Variants of a minibinder against a DUF3912 domain-containing protein

The binder covers a largely hydrophobic surface of the DUF3912 domain-containing protein, made up of a strand with exposed backbone, the helix that follows it, and loops near both ends of the chain. All structures here are computed, and the effect of each edit is inferred from the predicted interface rather than measured.

Target sequence: MLNFDITGQKAYVKDGPHRNQIGIIKRDSAENSAKYVIVIDGMDIDIELKDIVLIDVDVRQFHDWCEEQGYL

Starting binder, 84 residues: SMVEELLERLRRVAVNLERIARREGRNMPSTLTIEIRGGIIYIIFRVRDKVIDESFLDDERAEDEIISIIFRVAEAFGVKPIPQ

At the start, the binder's first helix lies against target V59, H63, C66, Y71 and L72. Its second helix meets the strand around target L54 and sets binder F71 among target F4, L54, F62 and W65. This design is the first running best, and each variant is made from the running best of the moment.

Carrying I82L, the modelled complex appears about as stable as the running best. In the binder's C-terminal loop, isoleucine rests on target N3, while leucine makes a backbone hydrogen bond to N3 and leans on target Y36. The rearrangement brings no clear gain, so I82 stays.

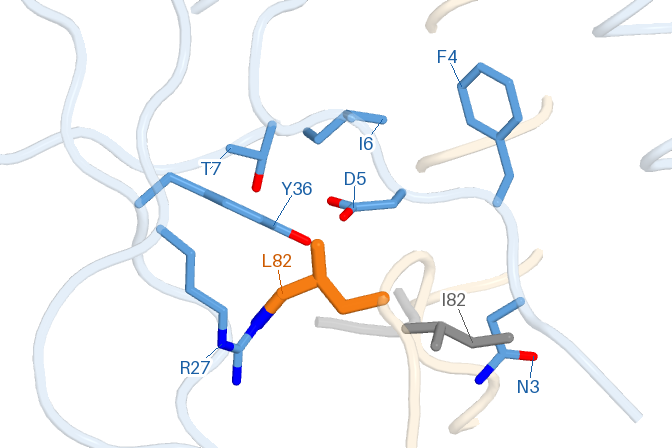
I82L near target N3, R27 and Y36, with the old side chain gray, the new one orange and target residues blue. Dashes in these pictures mark polar contacts in a single prediction; only those that persist from model to model count as bonds in the text.

Introduced into this binder, D64R is a large setback for predicted binding. The aspartate, in the second helix, sits against target I55. With arginine the complex cannot be modelled with confidence, so any blame on its length or reversed charge is tentative. D64 stays.

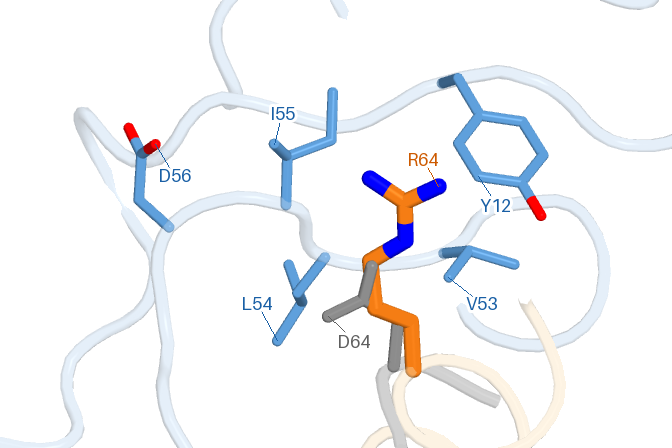
D64R beside target L54, I55 and D56.

For the binder carrying S68T, predicted association with the target is favored over the running best. Serine, in the second helix, hydrogen-bonds to the backbone of target L54. Threonine keeps that bond and also touches target V53, so its extra methyl group probably adds nonpolar contact at no polar cost. S68T is carried forward.

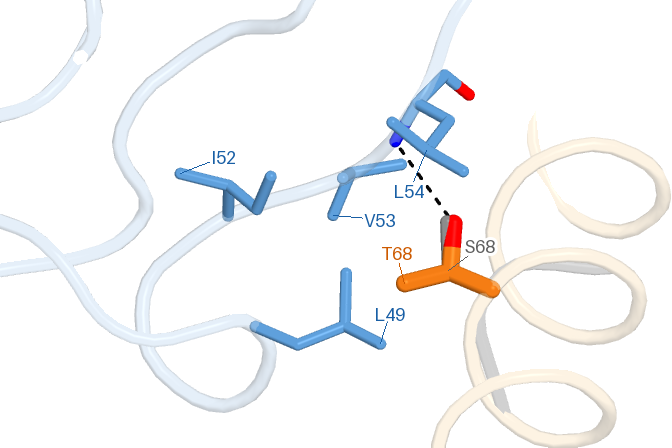
S68T beside target I52, V53 and L54.

With D64L, the modelled complex appears far less stable than the running best. Leucine meets target I55 as aspartate does, while binder E65 gains a salt bridge to target K14 and binder E75 a hydrogen bond to target Y36. These contacts do not explain the drop, and the edit is set aside.

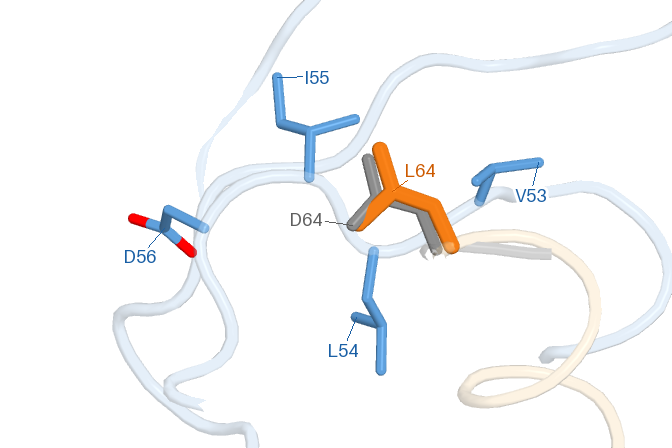
D64L beside target V53, I55 and D56.

The edit I82V is roughly neutral for predicted binding. In the running best, isoleucine only grazes target D5 and R27. Valine lies against target N3 instead, and binder F71 picks up target I6. The loop position seems loosely held at this stage, and I82 remains.

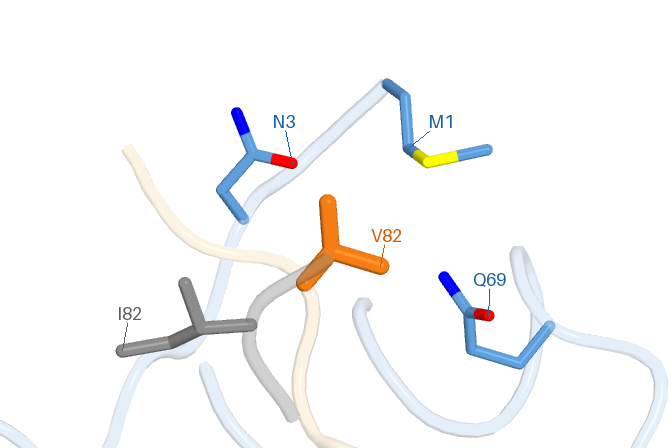
I82V near target M1, N3 and Q69, with the old binder laid onto the new pose.

For the binder carrying R9M, computed association is favored over the running best. Arginine, in the first helix, contacts target H63 and L72. Methionine keeps both and adds target F62 and C66, while binder R12 reaches target L72 and binder F71 reaches target I6. A flexible, uncharged chain likely suits this mostly nonpolar patch better. R9M is carried forward.

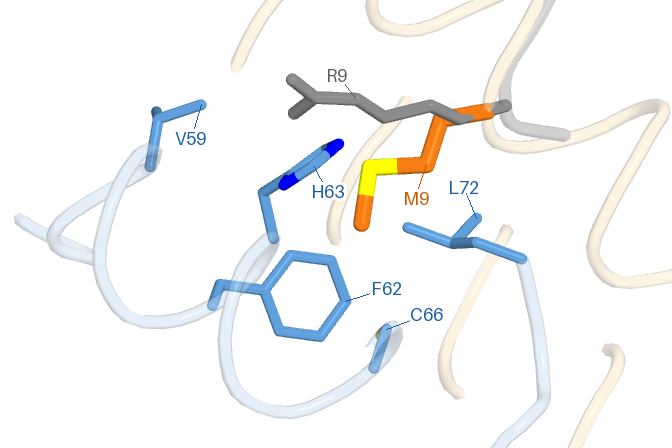
R9M among target F62, H63, C66 and L72.

Carrying R12D+D64Q, the modelled complex appears less stable than the running best. At binder position 12, arginine lies on target L72, whereas the short aspartate only brushes target Y71 and L72. Glutamine at 64 retains target I55 and adds a hydrogen bond to the backbone of target V57. Either edit could be responsible, and neither is kept.

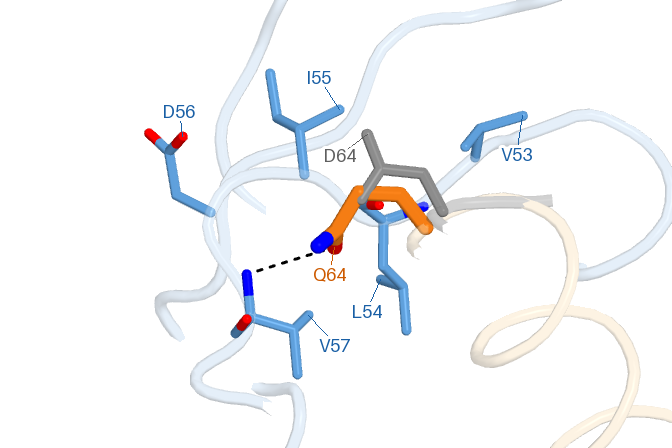
D64Q beside target I55, D56 and V57.

Introduced into the first helix, I20G is about neutral for predicted binding. Isoleucine touches target Y71, and glycine has no lasting contact with the target. Binder V13, N16 and L17 also surround that ring, which may make I20 dispensable. The running best is unchanged.

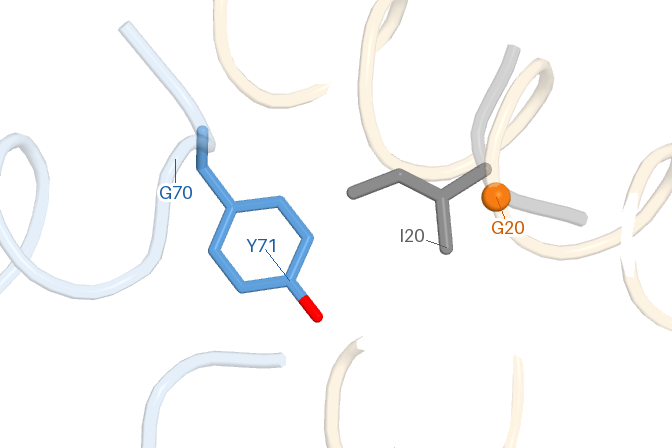
I20G near target G70 and Y71.

With E65H+P81L, predicted association is favored over the running best. Glutamate at binder position 65 only skims target Y12 and V53, while histidine hydrogen-bonds to Y12. In the binder's loop, proline rests on target Y36, whereas leucine lies against target I6 and forms a backbone-to-backbone hydrogen bond with it. Binder I82 also gains target R27. Replacing proline frees a backbone NH, which may allow the new pairing, but the gain cannot be assigned to one edit. Both are carried forward.

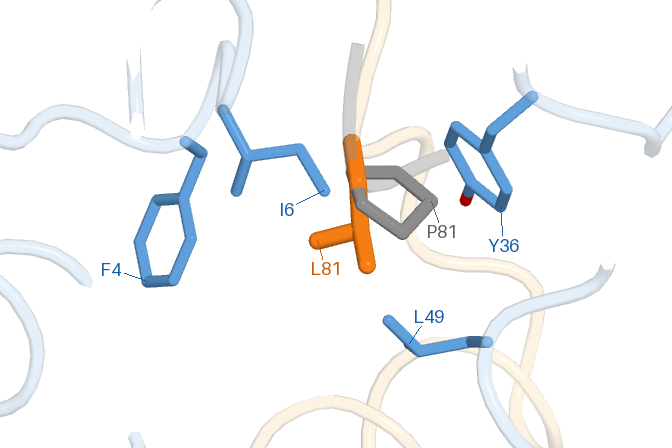
P81L near target F4, I6, Y36 and L49.

Carrying R12K, the modelled complex appears about as stable as the running best. Lysine and arginine both lie on target L72, probably through the hydrocarbon stretch that they have in common. The binder keeps R12.

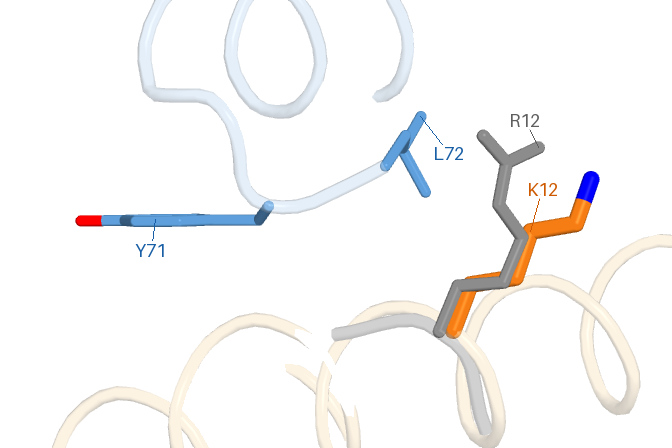
R12K beside target Y71 and L72.

Introduced together, R72K+I82L are a setback for predicted binding. Lysine, like arginine, contacts target L49 and K50 and sits near the positive charge of target K14. Leucine at 82 keeps target R27 and Y36 but loses T7, while binder K80 gains a backbone pairing with target F4. The lost contact may matter in the rearranged loop, though the two edits are not separated. Neither is kept.

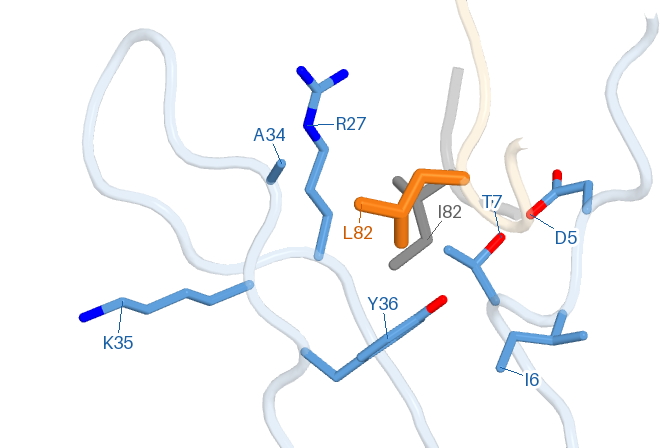
I82L near target T7, R27 and Y36.

For the binder carrying H65M, computed association is on par with the running best. Histidine's hydrogen bond to target Y12 gives way to a nonpolar contact with target V53, apparently an even trade. H65 stays.

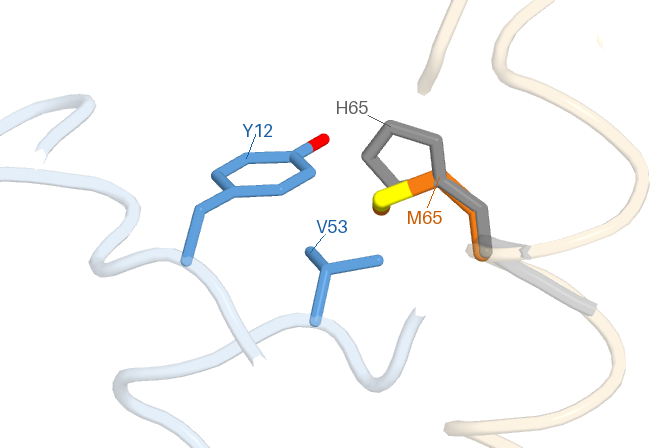
H65M beside target Y12 and V53.

With L17D, the modelled complex appears less stable than the running best. Leucine, in the first helix, touches target Y71, and aspartate finds no steady partner. Binder M9 loses target F62 and H63, and binder N16 loses its hydrogen bond to the target Y71 backbone. New contacts from binder L6, I70 and A74, to target F62, Y71 and W65 respectively, do not compensate. A charge in this nonpolar spot probably shifts the helix, and the edit is dropped.

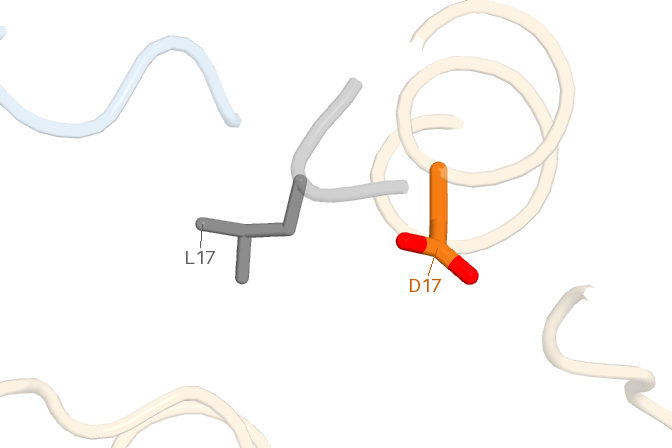
L17D, with the old binder laid onto the new pose and no target residue close enough to draw.

Introduced into the second helix, T68Y+I70Y is a large setback for predicted binding. Tyrosine at 68 spreads over target L49, K50, I52 and V53, and bonds to the backbone of K50 in place of L54. Position 70 extends from target F62 to reach C66 and Y71 too. Meanwhile binder I20 loses target Y71, binder E75 its hydrogen bond to target Y36, and binder L81 its packing against target I6. The two rings together may pry other parts of the interface apart. Neither is kept.

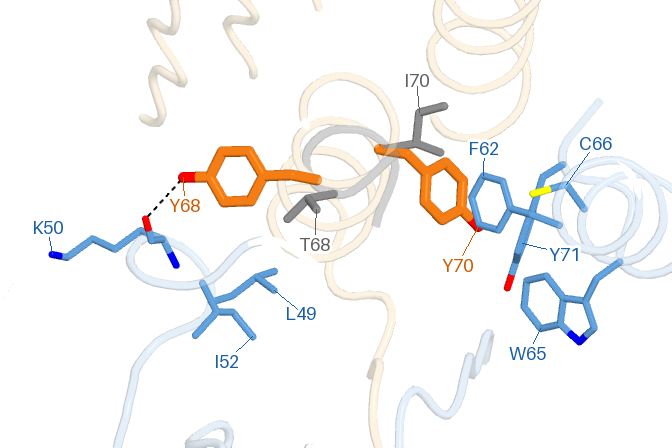
T68Y+I70Y among target L49, K50, F62, C66 and Y71.

For the binder carrying P83A, predicted association is level with the running best. Alanine preserves both the contact with target D5 and the backbone hydrogen bond to target R27, so this loop position does not seem to need proline's ring. P83 stays.

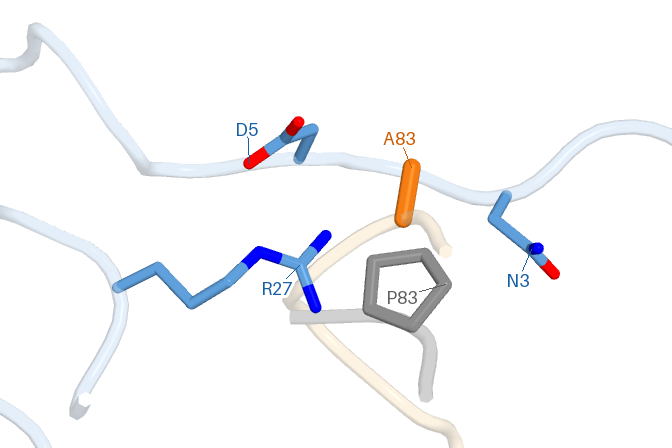
P83A near target N3, D5 and R27.

Carrying R72M, the modelled complex appears about as stable as the running best. Methionine keeps the contacts with target L49 and K50 and removes the like charge near target K14, which suggests that the repulsion costs little. The binder retains R72.

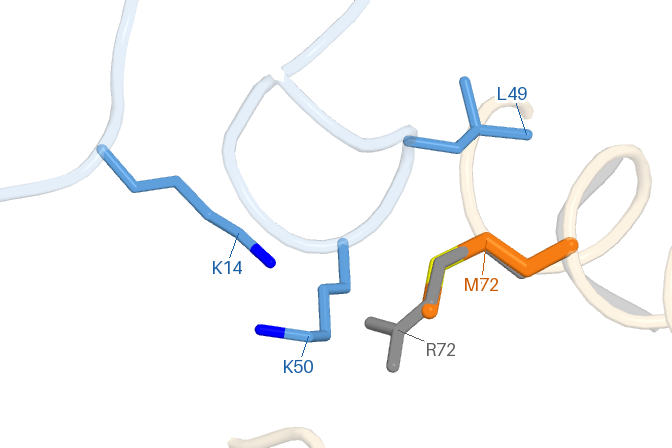
R72M beside target K14, L49 and K50.

The pair I20M+I67M is a setback for predicted binding. Position 20 still touches target Y71, and position 67, in the second helix, adds target V59 to V57 and F62. The contacts neither explain the loss nor single out one edit, and both isoleucines stay.

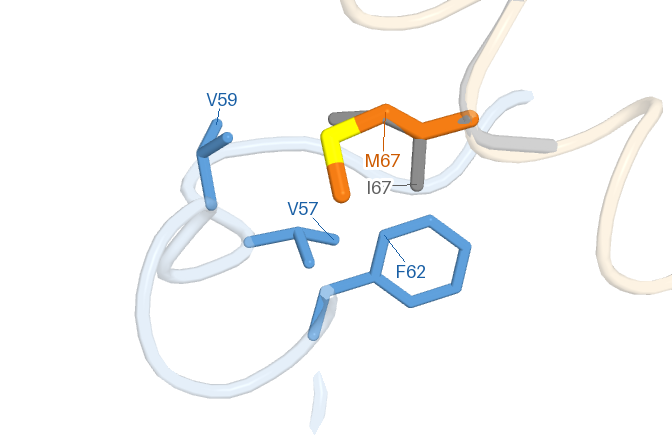
I67M beside target V57, V59 and F62.

With R72F, computed association is disfavored relative to the running best. Phenylalanine keeps target K50 but gives up target L49, which binder E75 now touches. Since methionine also removes the charge and is tolerated, the likelier cause is a rigid ring fitting poorly where a flexible chain lies. The edit is dropped.

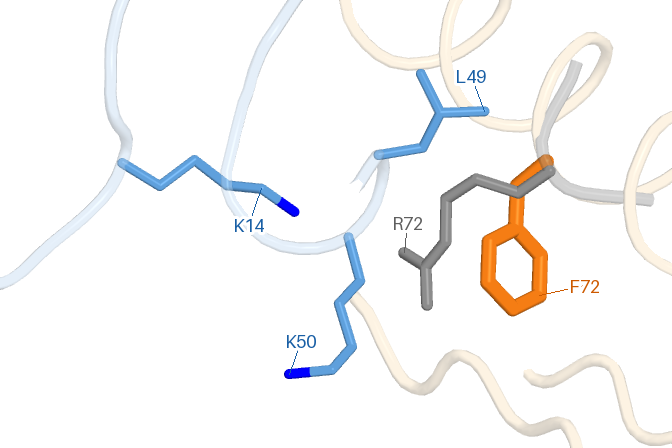
R72F beside target K14, L49 and K50.

Carrying H65Y, the modelled complex appears about as stable as the running best. Like methionine, tyrosine exchanges the hydrogen bond to target Y12 for contact with target V53, suggesting that either interaction serves. H65 stays.

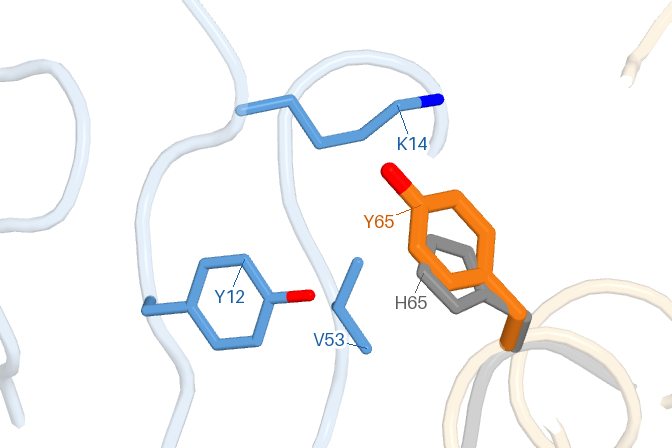
H65Y beside target Y12, K14 and V53.

The overall best carries R9M+E65H+S68T+P81L. It is predicted to bind far better than the starting design, and its interface is modelled with confidence.

Final binder: SMVEELLEMLRRVAVNLERIARREGRNMPSTLTIEIRGGIIYIIFRVRDKVIDESFLDDERAEDHIITIIFRVAEAFGVKLIPQ

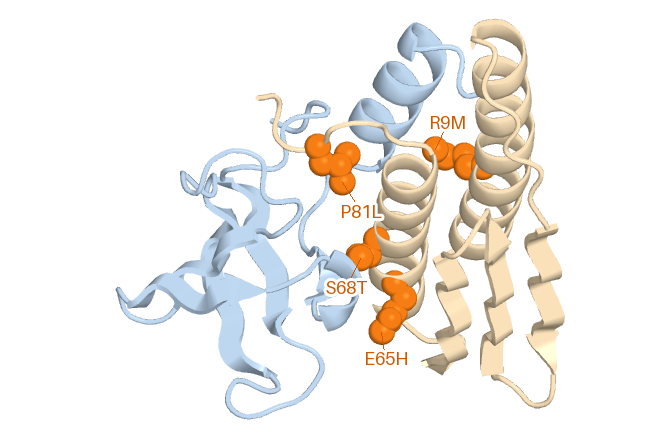
The whole final complex, with the target pale blue, the binder pale orange and the side chains that differ from the start as orange spheres.

Against this target, the predictions favor a nonpolar center supported by hydrogen bonds to exposed target backbone. Binder M9, I67, I70 and F71 gather around target F62, and binder V13, N16 and L17 hold target Y71. The clearest single preferences are methionine over arginine at binder position 9, and threonine over serine at 68, where it bonds to the target L54 backbone while covering V53. Histidine at 65 and leucine at 81 are favored as a pair, with the leucine's backbone joining that of target I6. Aspartate is the preferred residue among those tried at 64, although its contacts do not show why.

The predictions leave room for lysine at binder position 12, glycine at 20, methionine or tyrosine at 65 and alanine at 83. At 72 they favor a long, flexible chain such as arginine or methionine across target L49 and K50. They disfavor arginine or leucine at 64, aspartate at 17 and phenylalanine at 72, along with the combinations R12D+D64Q, R72K+I82L and I20M+I67M. They strongly disfavor paired tyrosines at 68 and 70, where wider local contact comes with losses elsewhere in the interface.